# Reshaping a minibinder's interface with proteasome assembly chaperone 3

We start with a 94-residue minibinder that lays two helices across the strands of its target, proteasome assembly chaperone 3.

Here is the target: MVNLESRNFSLQIQKFENGYFISVTEGSNKLGSMVVSLATGPTPITTTIIPSRTESLFLKLIAERISTRMRGIALVSTFIQKPLESNTAKALMSEIMEMIENE

And here is the starting design: NDNEKLSSSQLPVVIEVILTALLVFLTGDAKGVIKKLSKIDKKVKSKPIKKFIKDSKKILRQKGKLSPATLLQKLVNLILKFAVKHMDADDDNQ

The predicted pose of the binder on its target:
């Protein structure tokens, strides 16, 4: 669980042999928007599965960073109540990358 | 127990199905991925998840006939349809 600027986020990470699933939720533990990134070549292929009504840049950035780092698949979902401010988004990305680096 | 809507406890197996199906783009081995999906199906009790696995296998059997881009689009469309119909237990849209 991550507390940032009076907002509480739940981070869930599932590790697979060839990739990661990352879920960022606020309030309710639900799937919301969803993006997948595939590191099949020098540039990852990133596609939206469930469109975001509030945040799409963060999903794409984290999915691409993870798929590139792991040379595999990154599946990222967010269910958040309002758009992320840039400082909040940076902190969430840092926390997610730190959790992934520990395993 | 709602066969149309999934609980949060069922999310890990759904994600396992999704990531397993997408393995075809890393391995190129549709038959191997189909075998893995069949193993997951044996552990699953949910009718919506069993159907999701069945539909994923059907698309994967078309790999030899489809471009990689078309194969990906078919799998993404299947995932979207499943997520909209079954994975929104409290509906993020209200």
């Amino acid at each position: 669980m991550v507390n940032l600027e009076s907002r509480n986020f739940s981070l869930q990470i599932q590790k697979f042999e060839n990739g990661y699933f990352i879920s960022v939720t606020e309030g309710s533990n639900k799937l919301g928007s969803m993006v997948v990134s595939l590191a099949t070549g020098p540039t990852p292929i990133t596609t939206t599965i469930i469109p975001s009504r509030t945040e799409s840049l963060f999903l794409k950035l984290i999915a691409e960073r993870i798929s590139t780092r792991m040379r595999g698949i990154a599946l990222v979902s967010t269910f958040i109540q309002k758009p992320l401010e840039s400082n909040t988004a940076k902190a969430l990305m840092s926390e997610i990358m730190e959790m992934i680096e520990n395993e | 127990n709602d066969n149309e809507k999934l609980s949060s406890s069922q999310l890990p197996v759904v994600i396992e199905v999704i990531l397993t199906a997408l393995l075809v783009f890393l391995t190129g081995d549709a038959k191997g991925v189909i075998k893995k999906l069949s193993k997951i199906d044996k552990k699953v009790k949910s009718k919506p998840i069993k159907k999701f696995i069945k539909d994923s296998k059907k698309i994967l059997r078309q790999k030899g006939k489809l471009s990689p881009a078309t194969l990906l689009q078919k799998l993404v469309n299947l995932i979207l349809k499943f997520a909209v119909k079954h994975m929104d237990a409290d509906d993020d849209n209200q």

Binder helix 1 sets I15, I18 and L19 against a hydrophobic patch formed by target F16, F21, I73 and L75. Further along, binder L23 meets target N18, and binder L26 reaches target T40, G72 and I73. Helix 4 covers target L38, I49 and I50.

All the structures we discuss are computed, and each effect reflects a model's assessment of the interface, with nothing measured. We compare every mutant with the template, meaning the best design so far.

## A83R

Our first swap, A83R in helix 4, is predicted to diminish binding. The alanine only grazes target I50, and with arginine the binder cannot be placed reliably, so we have no new contacts to read. A long, charged side chain may be a poor match for this hydrophobic neighborhood.

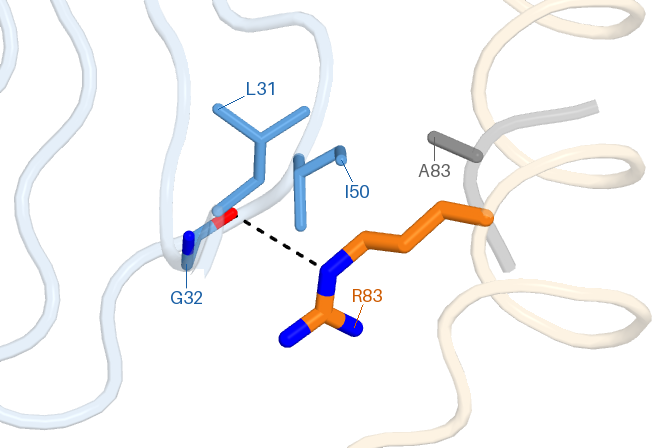
A83R near target L31, G32 and I50, with the old side chain in gray, the new one in orange and target residues in blue. Throughout, dashed lines are the polar contacts of just the one model drawn; a bond that most other predictions lack is treated as absent in the text.

## D92E

With D92E, in the binder's tail, predicted binding is essentially unchanged. Aspartate just brushes target R53, while the longer glutamate rests against it. That extra reach appears to be worth little, and we keep the starting design.

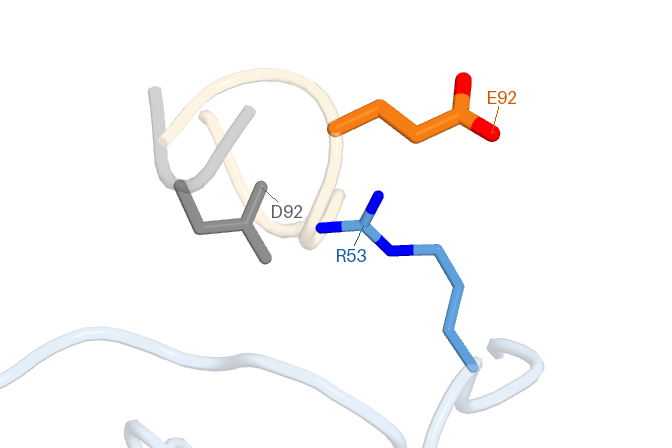
D92E beside target R53, with the old binder laid onto the new pose.

## P12L + I15W + I79F + A83M

Together, P12L + I15W + I79F + A83M are predicted to destabilize the complex. In the template, binder P12 meets target Q14, binder I15 sits on the hydrophobic patch, and the two helix 4 positions face target I49 and I50. The mutant has no trustworthy placement. All four side chains grow, so crowding is plausible, but we cannot blame any single swap.

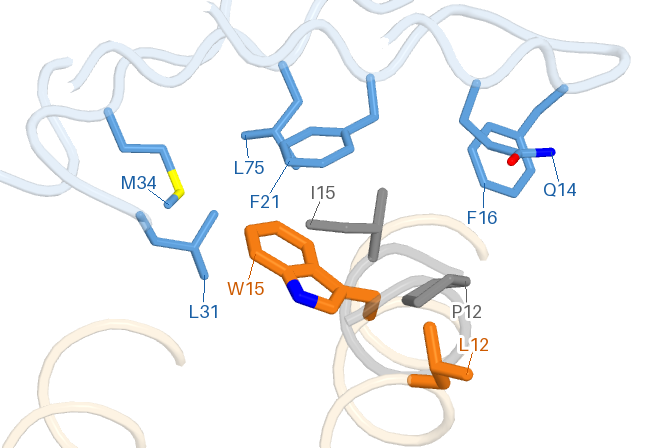
I15W and P12L among target Q14, F16, F21 and L75.

## L23D

The L23D mutant is predicted to bind much more tightly. Leucine at this helix 1 position simply leans on N18, in a target loop. Aspartate keeps that contact and adds a hydrogen bond. The likely lesson is that a polar amide makes a poor partner for a greasy side chain and a good one for a carboxylate. This becomes our template.

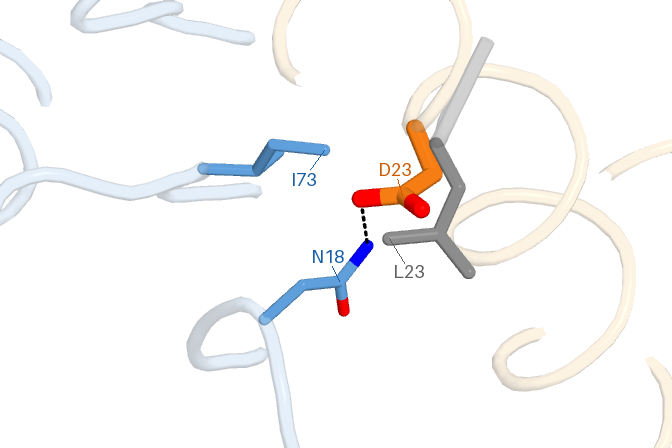
L23D beside target N18 and I73.

## F25G

Predicted affinity falls with F25G in helix 1. The phenylalanine ring lies against target L38, whereas glycine hardly reaches L38 or nearby T40. Binder L72 also loses its contact with target T47. Lost packing probably contributes, and glycine's flexibility may loosen the helix too.

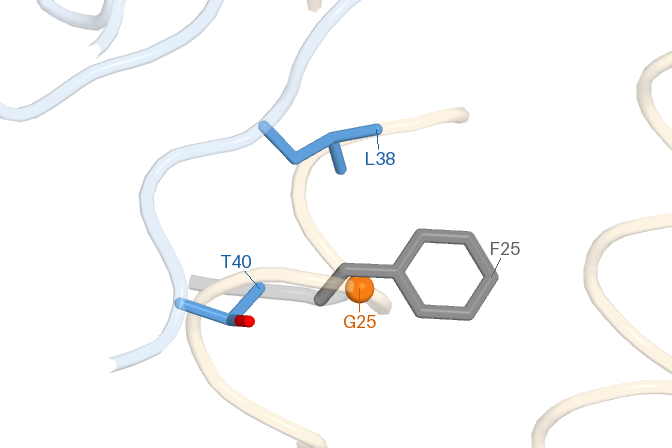
F25G next to target L38 and T40.

## I79P + D90E + N93S + Q94V

The combination I79P + D90E + N93S + Q94V is predicted to diminish binding sharply. Binder position 79 gives up most of its contact with target I49. In the tail, E90 gains a backbone hydrogen bond to target L31, S93 stays on target P51, and position 94 still has no lasting partner. Proline within helix 4 is the natural suspect, since it interrupts helical hydrogen bonding, but it is not tested alone.

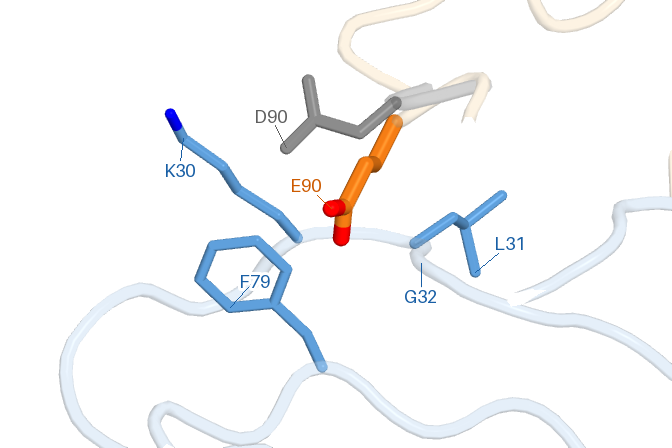
D90E near target K30, L31, G32 and F79.

## L19M

Back in helix 1, L19M is predicted to boost binding. Leucine contacts target F16 and I73 and makes a backbone hydrogen bond to target N18. Methionine retains all of this and also reaches target G19, Y20 and L75. Its flexible, unbranched chain seems to follow the surface more closely. We carry M19 forward alongside D23.

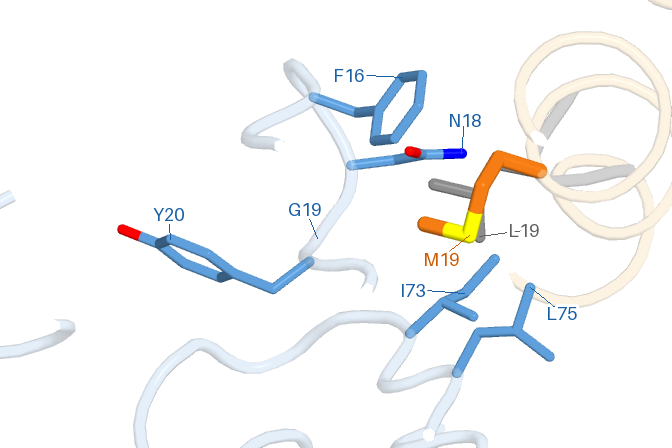
L19M among target F16, N18, G19, Y20, I73 and L75.

## D90Y

D90Y leaves predicted affinity about where it was. The aspartate skims target K30 and F79, and the tyrosine skims target I50, P51 and F79. Neither appears to anchor the tail, so the template stands.

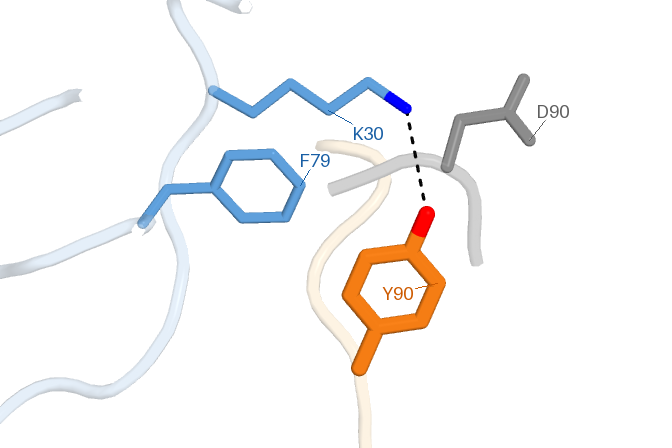
D90Y near target K30 and F79, with the old binder overlaid on the new pose.

## I15E + N93R

For I15E + N93R, predicted binding is greatly reduced. Isoleucine touches target F16, F21 and L75, but glutamate keeps only F21. In the tail, arginine loses the contact asparagine had with target F79. Putting a charge on the hydrophobic patch is probably costly, although we cannot separate the two swaps.

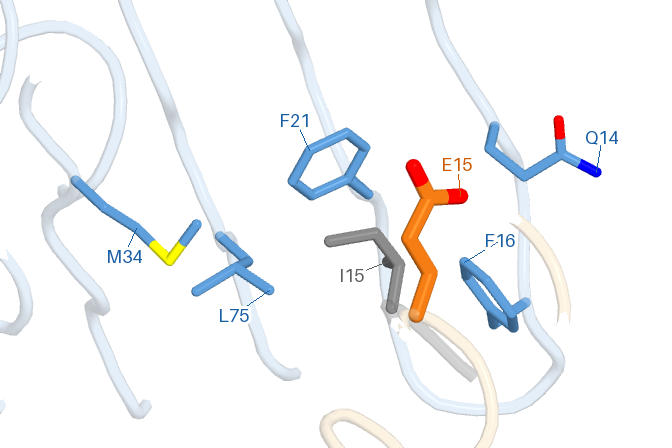
I15E facing target F16, F21 and L75.

## D23G + F25W + D90N + D91K

The mutant D23G + F25W + D90N + D91K is predicted to bind about as tightly as the template. Glycine gives up the hydrogen bond to target N18. Tryptophan stays on target L38, where binder L22 joins it, and neither new tail residue finds a steady partner.

Perhaps gains offset losses, or perhaps much of the benefit of L23D comes from removing leucine. We retain the template.

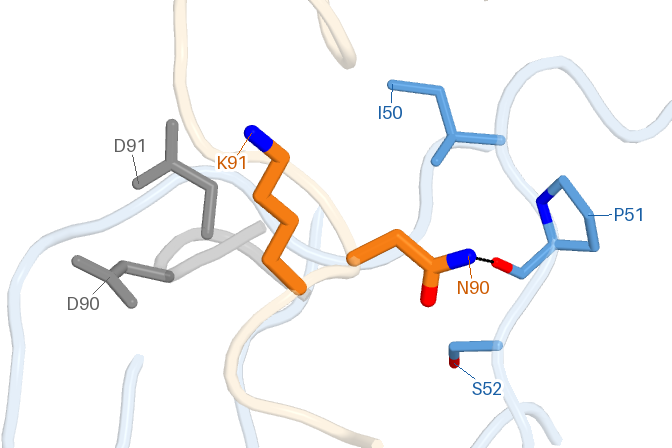
D90N and D91K with target I50, P51 and S52, the old binder laid onto the new pose.

## F25H

Predicted binding holds steady with F25H. Histidine rests on target L38 just as phenylalanine does. Set beside the glycine result, this suggests that covering L38 matters and that a more polar ring can do it. The template keeps phenylalanine.

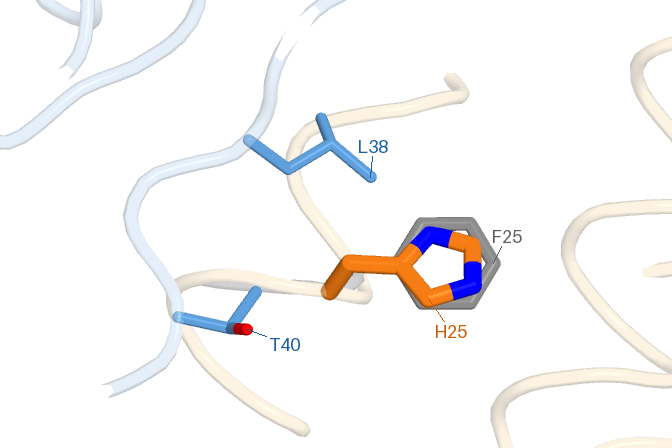
F25H beside target L38 and T40.

## M19L + L26I

Predicted affinity falls steeply with M19L + L26I. Returning to leucine surrenders target G19, Y20 and L75, while isoleucine keeps target I73 but loses G72. Binder E16 also comes away from target F16. We have already seen methionine outperform leucine here, so the reversal probably explains part of the drop. Isoleucine, branched close to the backbone, may add to it.

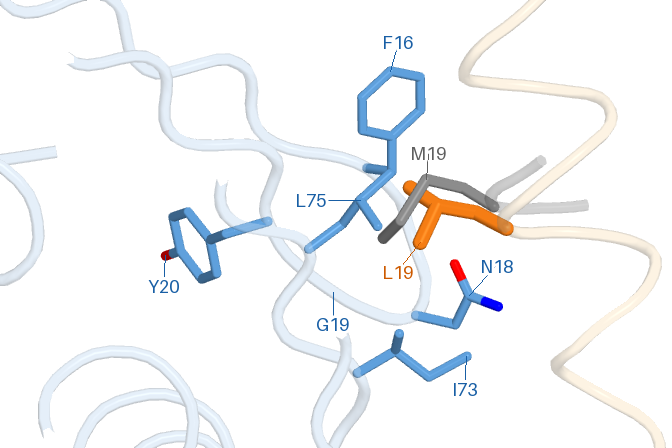
M19L among target F16, G19, Y20, I73 and L75.

## M19F + L72Y + I79W + N93L

Next, M19F + L72Y + I79W + N93L is predicted to destabilize the complex severely. Yet binder F19 adds target F21, binder Y72 hydrogen-bonds to target T47, and binder W79 stays on target I49. Tail position 93 moves from target F79 to P51.

Elsewhere, binder D23 and L26 lose packing against target N18 and G72, respectively. Larger rings may shift how the helices sit, but these mixed contacts do not explain so large a drop.

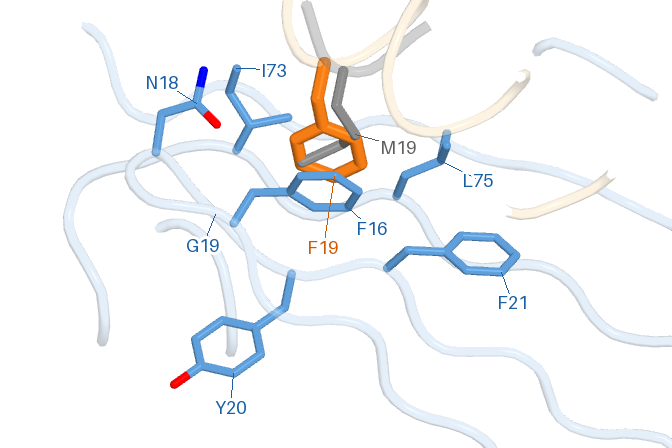
M19F among target F16, Y20, F21, I73 and L75.

## L22F + D23I + F25Y + L26K

With L22F + D23I + F25Y + L26K, all in helix 1, the design is predicted to bind far more weakly. Phenylalanine extends position 22 from target I73 to V36 and L38, and tyrosine stays on target L38. However, isoleucine cannot make aspartate's hydrogen bond to target N18, and lysine leaves target G72 and I73 for N18. The chemistry looks reversed, with a greasy group at a polar site and a charge at a nonpolar one.

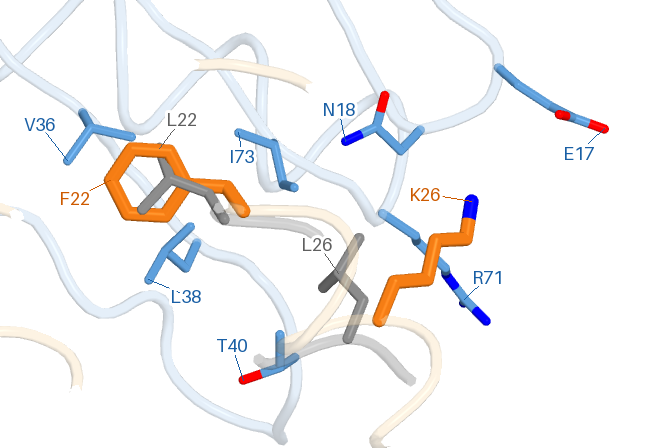
L26K and L22F near target N18, V36, L38 and I73.

## D91E

After D91E, predicted binding is effectively the same. Neither acidic side chain keeps a lasting contact with the target, so lengthening this tail residue presumably has little to act on. We leave it as aspartate.

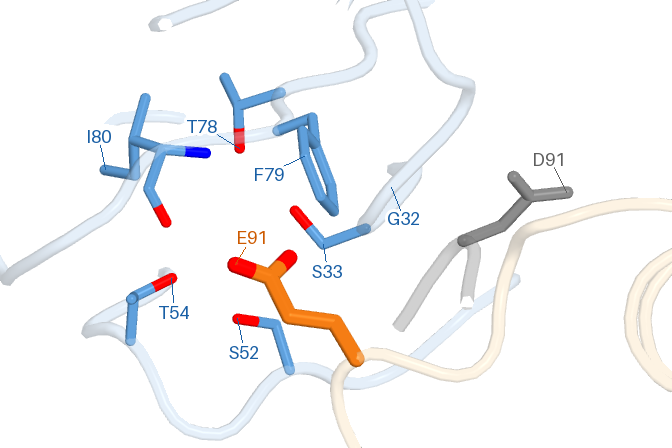
D91E with target G32, S33, S52 and F79, the old binder overlaid on the new pose.

## A83L + D92V

The pair A83L + D92V is predicted to stabilize the complex. Alanine reaches only target I50, while leucine spans target L31, M34 and I50. Valine settles on target P51 and R53, where aspartate had no steady hold.

Binder P12 and D90 also gain backbone hydrogen bonds to target Q14 and L31, respectively, although binder M87 leaves target L31. Better hydrophobic filling is a reasonable explanation, and either swap could contribute. Both enter the template.

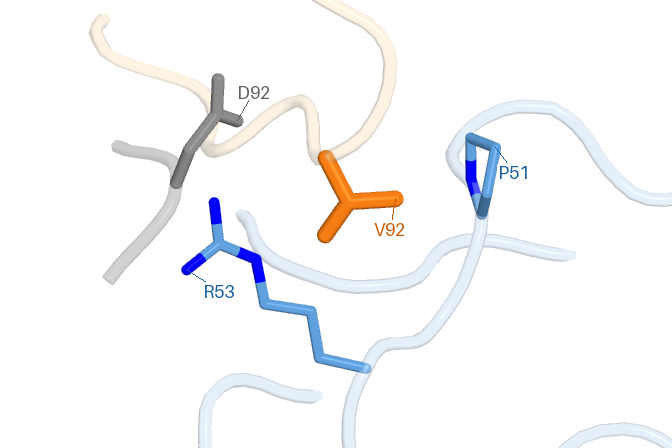
D92V beside target P51 and R53, with the old binder laid onto the new pose.

## L11F + D23Y + L26H + D90K

Predicted binding is strongly reduced by L11F + D23Y + L26H + D90K. Phenylalanine still meets target L31, and histidine keeps target G72 and I73 while adding T40. But tyrosine loses the hydrogen bond to target N18, and lysine loses the backbone bond to target L31. The bond between binder P12 and target Q14 goes too. These polar losses may together outweigh any added packing.

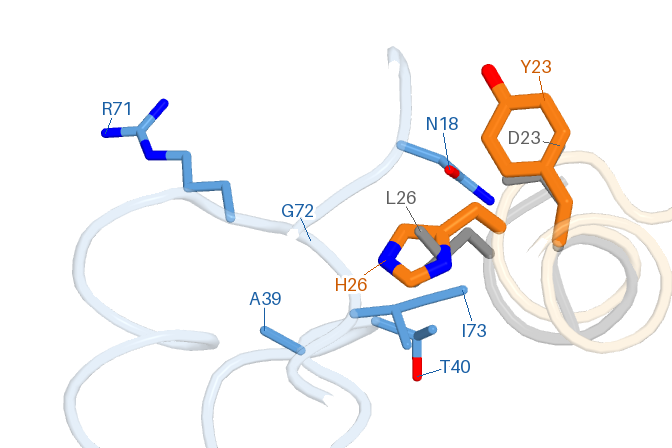
L26H and D23Y near target N18, T40, G72 and I73.

## V76A + L80H + D90Y + V92D

Predicted affinity rises with V76A + L80H + D90Y + V92D. In helix 4, histidine preserves leucine's contacts with target I49 and I50 and adds a hydrogen bond to the I49 backbone. Tyrosine keeps the tail's backbone bond to target L31 and its contact with target F79. Meanwhile, alanine eases off target I49, and aspartate off target P51 and R53.

The new hydrogen bond is an attractive explanation, but no mutant isolates it. All four swaps go forward.

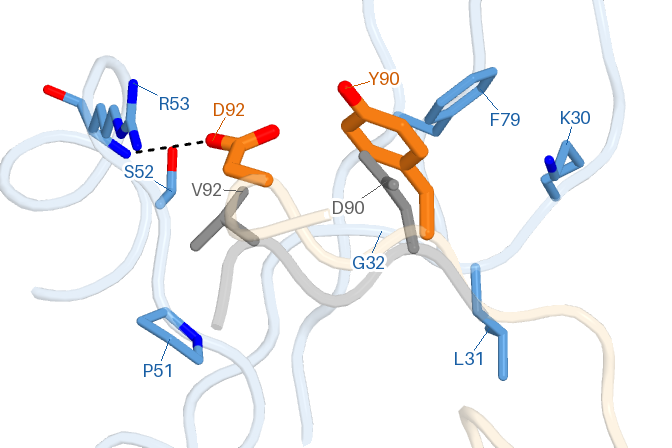
D90Y and V92D near target L31, P51, R53 and F79.

## I15Y + Q73Y

The mutant I15Y + Q73Y is predicted to bind more weakly. Binder Y15 keeps target F16 and F21 but loses L75, and binder position 73 loses its faint contact with target T47. Binder L11 and L83 also leave target L31, and binder H80 leaves target I50. A bulky ring with a polar tip may fit the patch poorly and displace its neighbors.

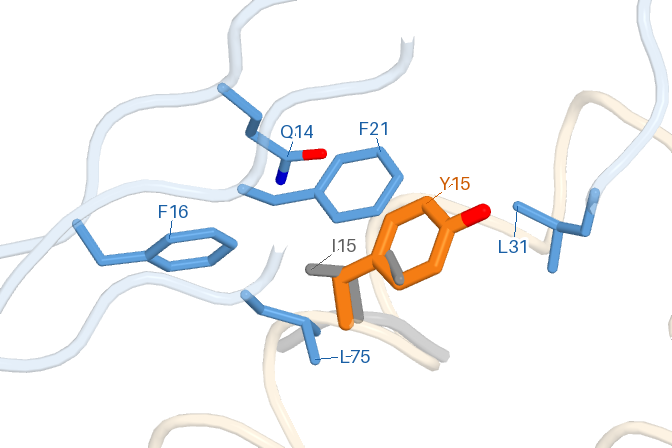
I15Y among target Q14, F16, F21, L31 and L75.

## The resulting design: L19M + L23D + V76A + L80H + A83L + D90Y

Our best design overall carries L19M + L23D + V76A + L80H + A83L + D90Y, with position 92 back at its original aspartate. Its interface is modelled confidently, and it is predicted to bind much more tightly than the start.

Here is its sequence: NDNEKLSSSQLPVVIEVIMTALDVFLTGDAKGVIKKLSKIDKKVKSKPIKKFIKDSKKILRQKGKLSPATLLQKLANLIHKFLVKHMDAYDDNQ

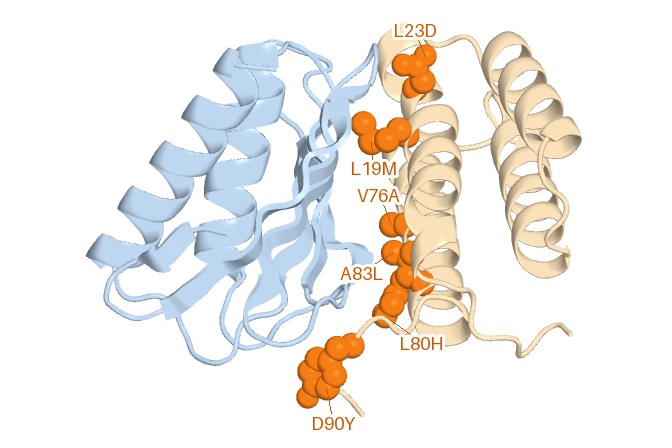
The whole final complex, with the target in pale blue, the binder in pale orange and side chains that differ from the start as orange spheres.

## What this target wants from a binder

The predictions favor a hydrophobic face on helix 1, with binder I15, I18, M19, L22 and L26 covering target F16, F21, I73 and L75. Methionine is preferred to leucine at binder position 19. At position 23 they favor aspartate, which can hydrogen-bond to target N18, and at position 25 a ring to cover target L38.

On helix 4, the favored arrangement has binder L72 on target L38 and T47, binder I79 on target I49, and binder L83 between target L31, M34 and I50. Binder H80 adds a hydrogen bond to the target backbone, though support for both H80 and L83 comes from combined swaps. The tail can pair with the backbone of target L31, but single swaps there make little predicted difference.

The predictions argue against arginine at binder position 83 and glycine at 25. Less directly, they warn against charge at 15 or 26, bulky nonpolar groups at 23, proline in helix 4, and enlarging several interface residues at once. They favor side chains matched to the local space and polarity, and extra contacts alone do not ensure a gain.